The surface this binder covers is a largely helical face of a four helix bundle protein from an unclassified Candidatus Omnitrophota bacterium. Aromatic and aliphatic side chains lie exposed here among acidic, basic and polar ones. The binder is a 78-residue minibinder with two helices.

Target sequence, which may be one domain of the protein: MDITKCKVNTALQLKQDHRFEVLDLWKKAIAYFNVISNVTQYFPEKNDSPLDQQVKESALSIPNNIARGTKSYSKEELNDSLDHAVESVASTISTLNIAREYNYLRGDLFDEVYREGKLLAKRIEIFKEQSNLNLN

Starting binder: DHPTLEELADRLERLQKRFQKLMKKYRKAVRKIRDGEDVEEAREELKKAKEALKEHREEYDELVKDINEEFERLEAAQ

Predicted starting complex, target first:
């Protein structure tokens, strides 16, 4: 029968098919981090809260979790890394919402980075779904 | 040589764990000052936490630079 179908999701084949897409996704995550970093430059310097560091820490976790996926040898390890990346997007948005509530961040800037973060999370989820279909 | 993405991710995890510990100390000191508990000691603790957070920002900026450089190497290798 179809030998190719029986072997289509080997660890080697998975790495080849995902490497370019993971690097592209990683590049998009770095671009999002750079947007976040630029936005936090306008936060007031307050001794009471290092909110700018907090949001940048969570935003940088997004590309780092994607990068950990480049070393995965199983669907479960890849999915876990991508789930953590999506969680890091959510954490970034949550922290940015706090900044908006403190008036450190204009509402229109929040809406922009919120929309970009949701788009990034969607791209991560789509990649995860495509990877799961290919690994069956 | 240059660090791999895995080594960079490990460095970030260590920096993030230290950041969380520093934030706990920072928030505790802020609360003590707000509530009037051991205010002189709490102000010294807050000062130390702020200094450590400043050093952490510098290490964080260096890590971001290393991450961007490693991505550029990986992109060029394709």
């Amino acid at each position: 029968m179809d030998i190719t179908k029986c072997k289509v999701n080997t660890a080697l084949q998975l790495k080849q098919d995902h490497r370019f897409e993971v690097l592209d996704l990683w590049k998009k995550a770095i671009a999002y981090f750079n947007v976040i970093s630029n936005v936090t430059q306008y936060f007031p310097e307050k001794n009471d809260s290092p909110l700018d560091q907090q949001v940048k820490e969570s935003a940088l976790s997004i590309p780092n979790n994607i990068a950990r996926g480049t070393k995965s040898y199983s669907k479960e390890e890849l999915n876990d890394s991508l789930d953590h990346a999506v969680e890091s997007v959510a954490s970034t948005i949550s922290t940015l919402n706090i900044a908006r509530e403190y008036n450190y961040l204009r509402g229109d800037l929040f809406d922009e980075v919120y929309r970009e973060g949701k788009l990034l999370a969607k791209r991560i989820e789509i990649f995860k779904e495509q990877s799961n279909l290919n690994l069956n | 040589d240059h660090p791999t993405l895995e080594e960079l991710a490990d460095r970030l995890e260590r920096l993030q764990k230290r950041f969380q510990k520093l934030m706990k100390k920072y928030r505790k000191a802020v609360r003590k000052i707000r509530d009037g508990e051991d205010v002189e000691e709490a102000r010294e603790e807050l000062k130390k936490a702020k200094e450590a957070l400043k050093e952490h920002r510098e290490e964080y900026d260096e890590l971001v630079k290393d991450i961007n450089e490693e991505f550029e190497r990986l992109e060029a290798a394709q």

Every structure and outcome below comes from computation, and none from a measurement at the bench. Each round mutates the parent sequence, meaning the best design so far, and is compared with it. At the outset, the binder has no reliably predicted position on the target.

## Round 1: L12F

The L12F variant is thought to leave the binder about as able to bind the target as before. Phenylalanine offers a larger, flatter hydrophobic surface at this first-helix position, but neither version docks convincingly, so there are no contacts to compare. The parent sequence stays.

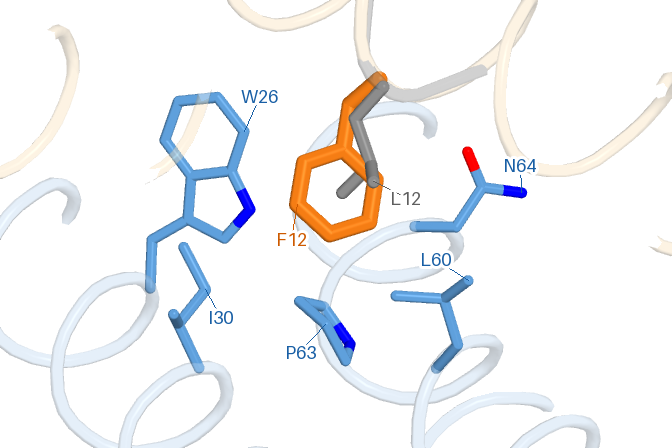
L12F near target Trp26, Leu60 and Asn64, with the old binder laid onto the new pose; the old side chain is gray, the new one orange and target residues blue. Only one of the repeated predictions is pictured each time, with dashes for its possible hydrogen bonds; the discussion ignores those that don't recur across predictions.

## Round 2: L12A

Next comes L12A, and the predicted outcome for binding is no real change. Trimming the side chain to a methyl group leaves the placement just as uncertain, and the mutation is dropped.

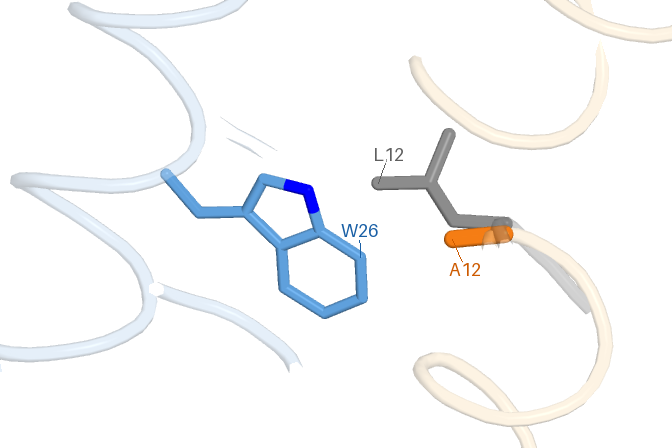
L12A and target Trp26, with the old binder overlaid on the new pose.

## Round 3: E7D and V30K

Against the parent sequence, E7D with V30K likely ties on binding. Both sit in the first helix, where one shortens an acidic side chain and the other adds a positive charge. The binder still finds no dependable pose, and neither is kept.

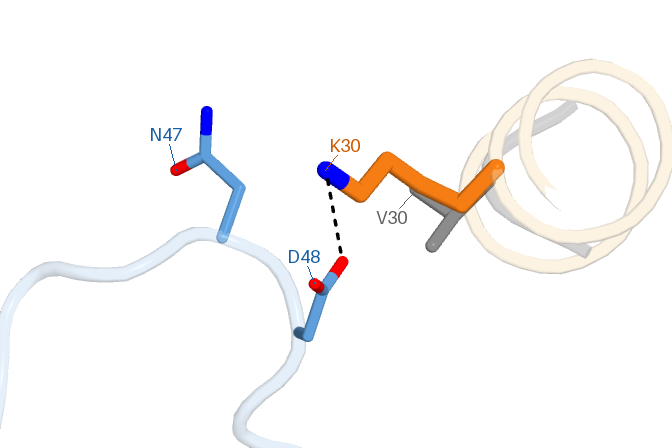
V30K near target Asn47 and Asp48, with the old binder overlaid on the new pose.

## Round 4: E70F

For E70F, the computed verdict is a gain. With an aromatic ring replacing an acid in its second helix, the binder now takes up a credible pose. Phe70 only grazes target Leu23, too little to explain the result, though shedding a charge beside a hydrophobic patch may help. E70F joins the parent sequence.

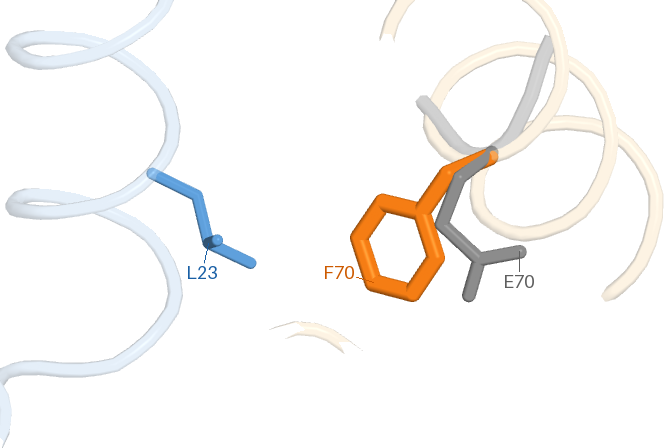
E70F and target Leu23, with the old binder overlaid on the new pose.

## Round 5: Y26F

Once Y26F is introduced, the predicted interaction persists much as it was. Binder Tyr26, in the first helix, rests on target Asp48 and Pro50 and hydrogen bonds to the Asp48 backbone. Phenylalanine lacks the hydroxyl and keeps only the Pro50 contact, so that bond appears dispensable. Tyr26 stays.

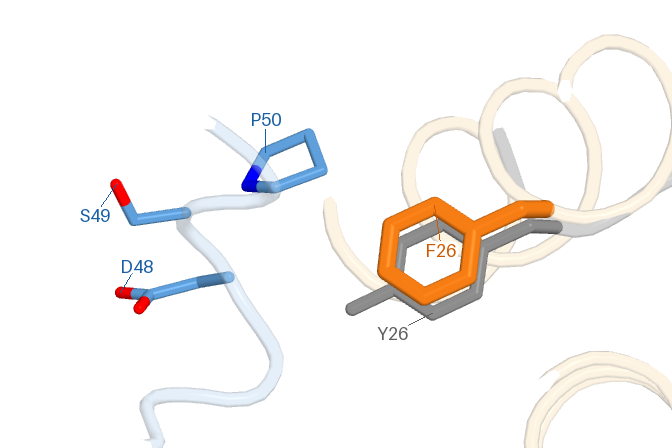
Y26F beside target Asp48, Ser49 and Pro50.

## Round 6: F19H and I67W

The F19H and I67W variant is thought to be less able to bind. In the parent, first-helix Phe19 lies against target Lys56 and Glu57, and second-helix Ile67 against target Trp26 and Ile30. The variant no longer docks reliably. Histidine may be too polar or tryptophan too bulky, but the two effects cannot be separated. Both are discarded.

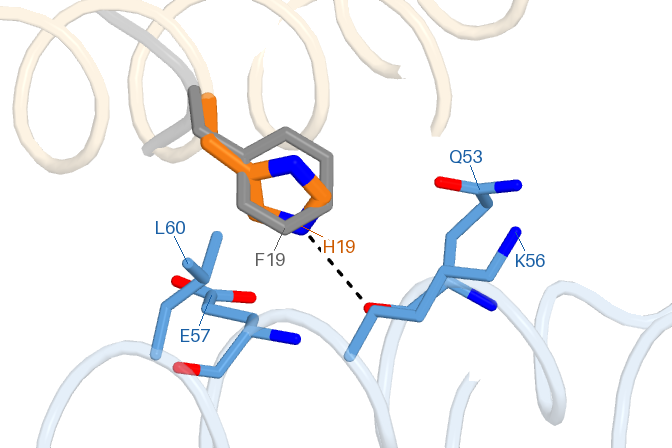
F19H among target Gln53, Lys56, Glu57 and Leu60.

## Round 7: A9N and M23Q

Two changes are made to the first helix, A9N and M23Q, and the predicted outcome is a steep decline. Binder Ala9 had brushed target Trp26 and Ala67, while Met23 leaned on target Gln53. With polar amides at both positions, the pose becomes uncertain. Asparagine is also a poor helix former, although either mutation could be responsible. The parent sequence stands.

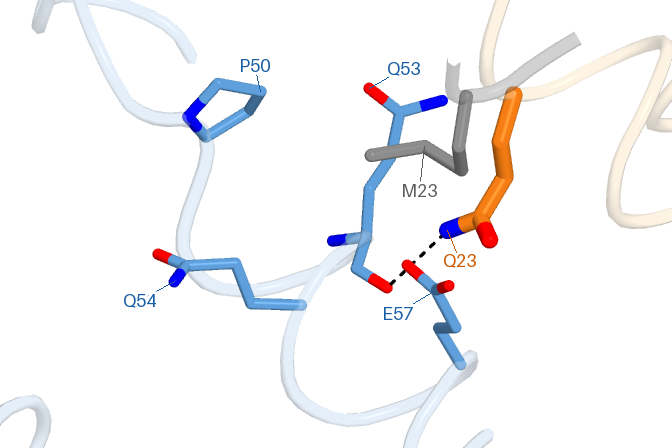
M23Q near target Pro50, Gln53, Gln54 and Glu57.

## Round 8: F71K

Against the parent sequence, F71K likely wins on binding by a wide margin. Binder Phe71, in the second helix, sat on target Leu23, Trp26 and Lys27. The lysine keeps the last two and trades Leu23 for Ile30, a reminder that its long hydrocarbon stem can pack too.

The whole pose shifts. Binder Leu5 moves from target Leu23 to Ala67, and binder Asp10 switches its salt bridge from target Lys71 to Arg68. Binder Gln16 gains a hydrogen bond to the target Glu57 backbone, while Leu12 leaves target Trp26. The benefit plausibly comes from this reseating as a whole. F71K is carried forward.

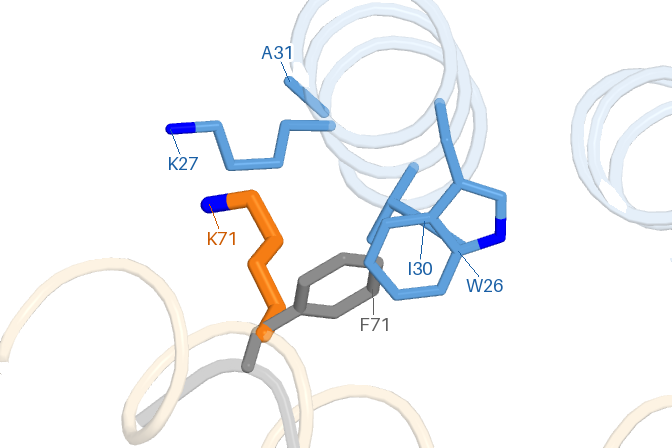
F71K by target Trp26, Lys27 and Ile30, with the old binder overlaid on the new pose.

## Round 9: H2L

For H2L, the computed verdict is neutral. This position lies in the loop at the binder's N-terminus, where neither histidine nor leucine makes lasting contact with the target. His2 remains.

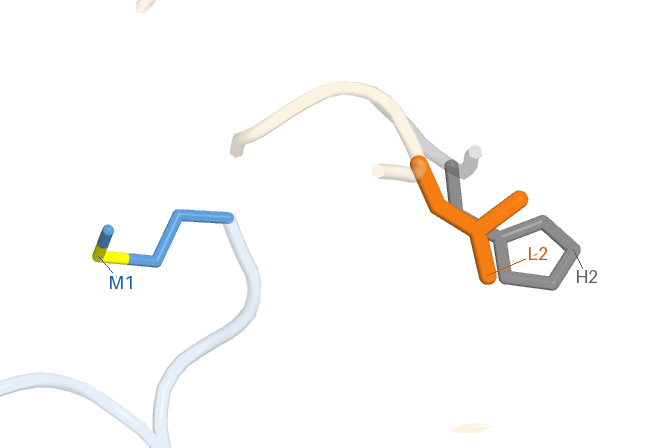
H2L and target Met1.

## Round 10: K50T and R57E

Once K50T and R57E are introduced, the predicted interaction weakens. In the parent's second helix, Lys50 forms a salt bridge with target Asp48, and Arg57 forms another with target Asp52. Thr50 loses touch with the target, while the new glutamate rests on target Gln53 and puts a negative charge close to Asp52.

Binder Tyr26 picks up a contact with target Ser49, apparently too little to compensate. This acidic patch seems to favor positive partners, though the cost cannot be divided between the mutations. Neither is kept.

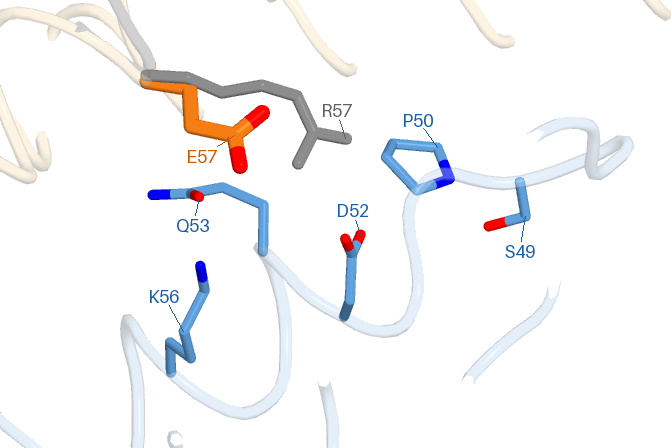
R57E near target Asp52, Gln53 and Lys56.

## Round 11: Q16G and K71L

The Q16G and K71L variant is thought to be far less able to bind. Binder Gln16, in the first helix, hydrogen bonded to target Ser61 and the Glu57 backbone. Glycine, which tends to destabilize helices, only skims target Leu60 and Asn64. Binder Leu71 keeps target Lys27 but exchanges Trp26 and Ile30 for Phe20 and Leu23.

The pose moves. Binder Asp10 and Glu13 lose their salt bridges to target Arg68, Leu5 leaves target Ala67, and Asp10 returns to target Lys71. This partly resembles the arrangement with Phe71, hinting that a hydrophobic residue there draws the binder toward target Leu23. The glycine could also account for the drop, and both are rejected.

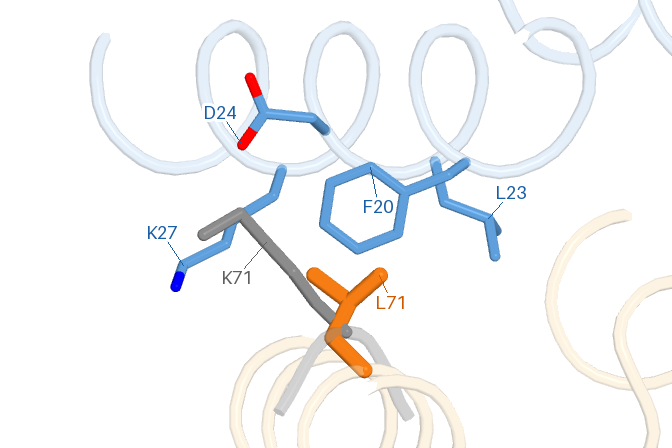
K71L near target Phe20, Leu23 and Lys27, with the old binder overlaid on the new pose.

## Round 12: H2W and Q16N

The binder receives H2W and Q16N, and the predicted outcome is a sharp decline. Where His2 had no steady partner, Trp2 reaches target Arg19, Val22, Leu23 and Thr70. Asn16, one carbon shorter than glutamine, still bonds to target Ser61 and touches Glu57, but loses the backbone hydrogen bond.

Elsewhere, binder Leu53 and Arg57 gain hydrogen bonds to target Gln53. However, binder His56 and Tyr60 stop packing against it, and His56 loses its bond to target Glu57. The new contacts may come at the expense of the central fit, with either mutation to blame. The parent sequence is retained.

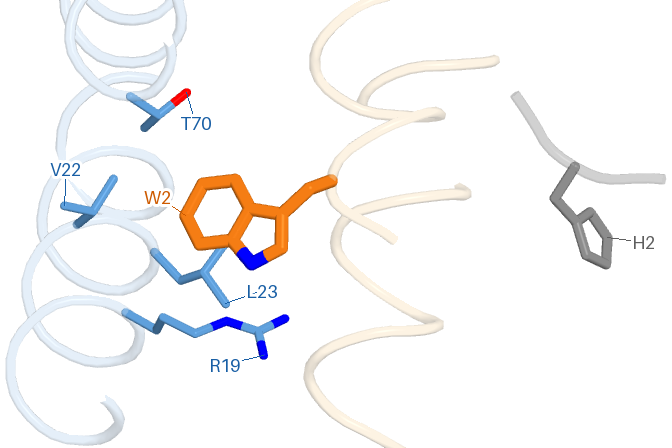
H2W against target Arg19, Val22, Leu23 and Thr70, with the old binder overlaid on the new pose.

## Round 13: V64E

Against the parent sequence, V64E likely loses heavily on binding. Binder Val64, in the second helix, sits against target Phe33. Glutamate keeps that contact and adds a hydrogen bond to target Ser37 and a salt bridge to target Lys56. That looks attractive on paper, but stripping water from a carboxylate beside an aromatic ring probably costs more than those bonds repay. Val64 stays.

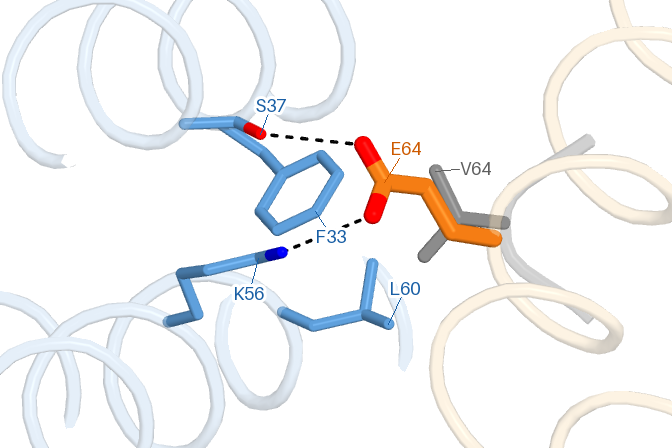
V64E among target Phe33, Ser37, Lys56 and Leu60.

## Round 14: L12F and Y60F

For L12F with Y60F, the computed verdict is a gain. Binder Phe12 keeps leucine's contacts with target Leu60 and Asn64 and extends to Ser61. In the second helix, Phe60 retains tyrosine's packing on target Phe33, Gln53, Lys56, Glu57 and Leu60, giving up its hydrogen bond to the Lys56 backbone. Binder Gln16 also loses its bond to the target Glu57 backbone.

A snugger, less polar fit around target Leu60 may outweigh those losses. L12F alone made no difference in round 1, but that binder had no settled pose, so neither mutation can claim the credit. Both enter the parent sequence.

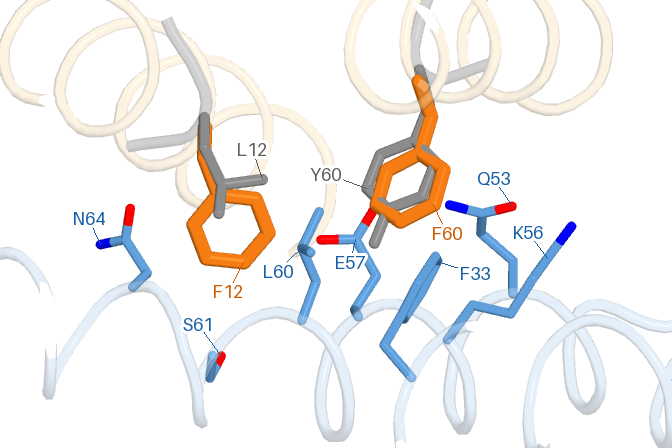
Y60F and L12F around target Phe33, Lys56, Leu60, Ser61 and Asn64.

## Round 15: E13W

Once E13W is introduced, the predicted interaction holds about steady. Binder Glu13, in the first helix, hydrogen bonds to target Asn64 and pairs with Arg68. Tryptophan instead lies across target Ser61, Asn64 and Asn65, apparently an even trade of polar bonds for packing. Glu13 is retained.

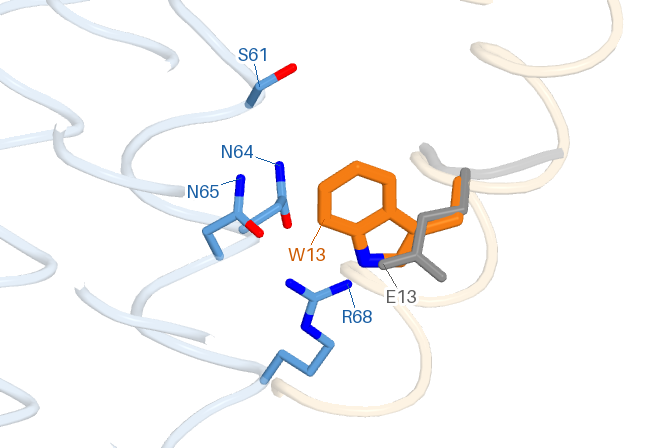
E13W near target Ser61, Asn64, Asn65 and Arg68.

## Round 16: L74F

The L74F variant is thought to bind about as well as the parent. Near the end of the second helix, Leu74 touches target Leu23, Trp26 and Lys27. Phenylalanine keeps Leu23 and Lys27 but misses Trp26, so the larger side chain seems to buy nothing. It is not adopted.

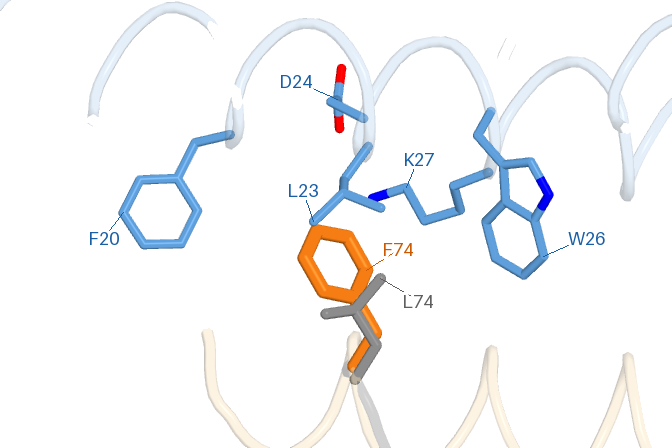
L74F beside target Leu23, Trp26 and Lys27.

## Round 17: Y26L and L74W

Y26L and L74W are made together, and the predicted outcome is essentially no change. Binder Leu26 gives up tyrosine's backbone hydrogen bond but packs against target Asp48 and Pro50. Trp74 keeps target Leu23 and Lys27 while swapping Trp26 for Phe20. As in rounds 5 and 16, these positions appear to accept various hydrophobic shapes. The parent sequence stays.

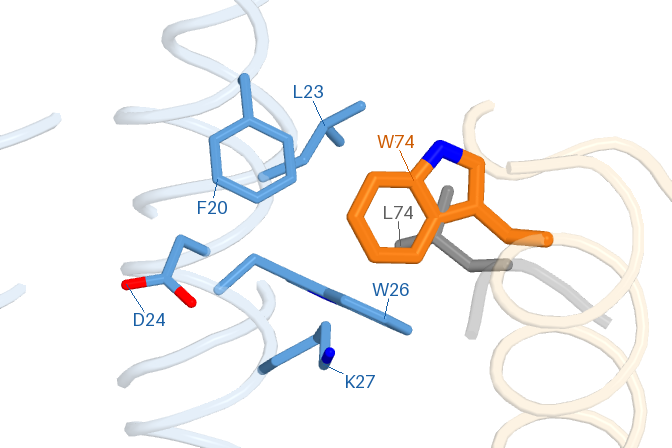
L74W near target Phe20, Leu23, Trp26 and Lys27.

## Round 18: M23K

Against the parent sequence, M23K likely ties on binding. Binder Met23 now packs on target Pro50 and Gln54, which lysine only grazes. New contacts may make up the difference, as binder Phe12 reaches target Glu57, Phe19 reaches Pro50 and Tyr26 reaches Ser49. This tolerance casts some suspicion on A9N in round 7, although both the parent and the substitution differed then. Met23 remains.

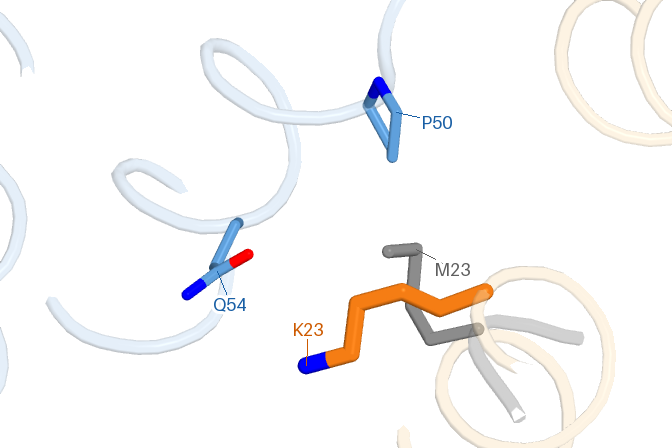
M23K beside target Pro50 and Gln54.

## Round 19: E6Q

For E6Q, the computed verdict is neutral. Binder Glu6, early in the first helix, rests against target Lys71. Glutamine does too, and adds hydrogen bonds to target Thr70 and the Ala67 backbone. Such bonds at the rim may merely replace ones to water. The mutation is not kept.

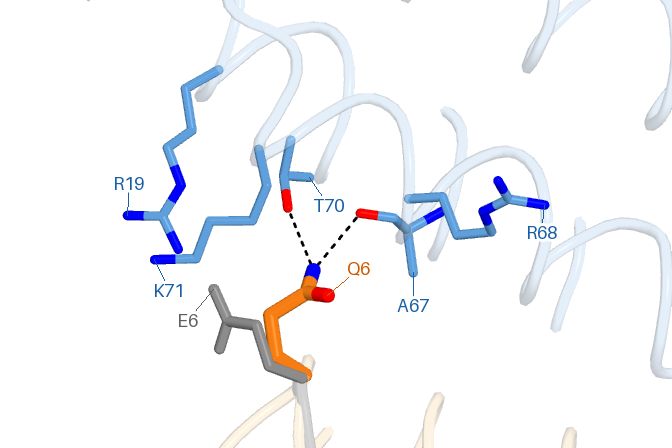
E6Q near target Ala67, Thr70 and Lys71.

## What this target wants

The best design is the one from round 14, carrying L12F, Y60F, E70F and F71K. It has a confidently modelled interface and is predicted to bind far better than the starting sequence.

Final binder: DHPTLEELADRFERLQKRFQKLMKKYRKAVRKIRDGEDVEEAREELKKAKEALKEHREEFDELVKDINEFKERLEAAQ

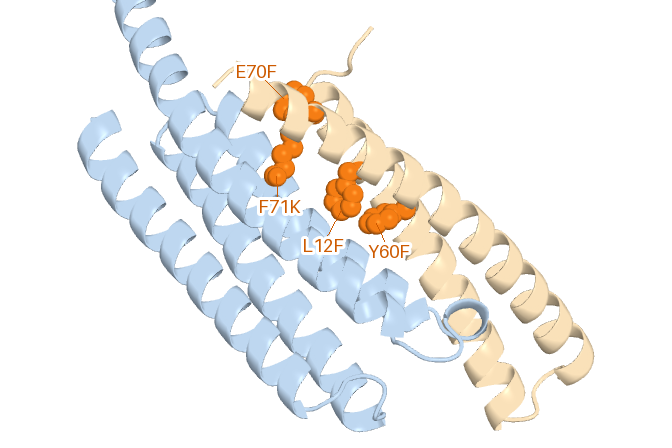
The final complex, with the target pale blue, the binder pale orange and side chains that differ from the start as orange spheres.

The predictions favor a hydrophobic center, with binder Phe12 and Phe60 on target Leu60, Val64 on target Phe33, and Ile67 on target Trp26 and Ile30. Beside these, binder Phe70 and Leu74 help cover target Trp26. Binder position 71 does best with lysine, whose stem lies along target Trp26, Lys27 and Ile30.

Around that center, the favored design matches the target's charges. Binder Lys50 and Arg57 meet target Asp48 and Asp52, while Asp10 and Glu13 meet target Arg68. Binder Gln16 bonds to target Ser61, and Phe19 lies over target Gln53, Gln54 and Glu57. Positions 6, 13, 23, 26 and 74 tolerate the alternatives tried in the later rounds, without a predicted benefit.

The clearest thing to avoid is an acid at binder position 64, even one that finds polar partners. The paired mutations also argue, less decisively, against an acid facing target Asp52, a shorter side chain at binder position 16, and extra bulk at binder positions 2 or 67. On this surface, the predictions favor side chains that suit their surroundings over ones that simply add contacts.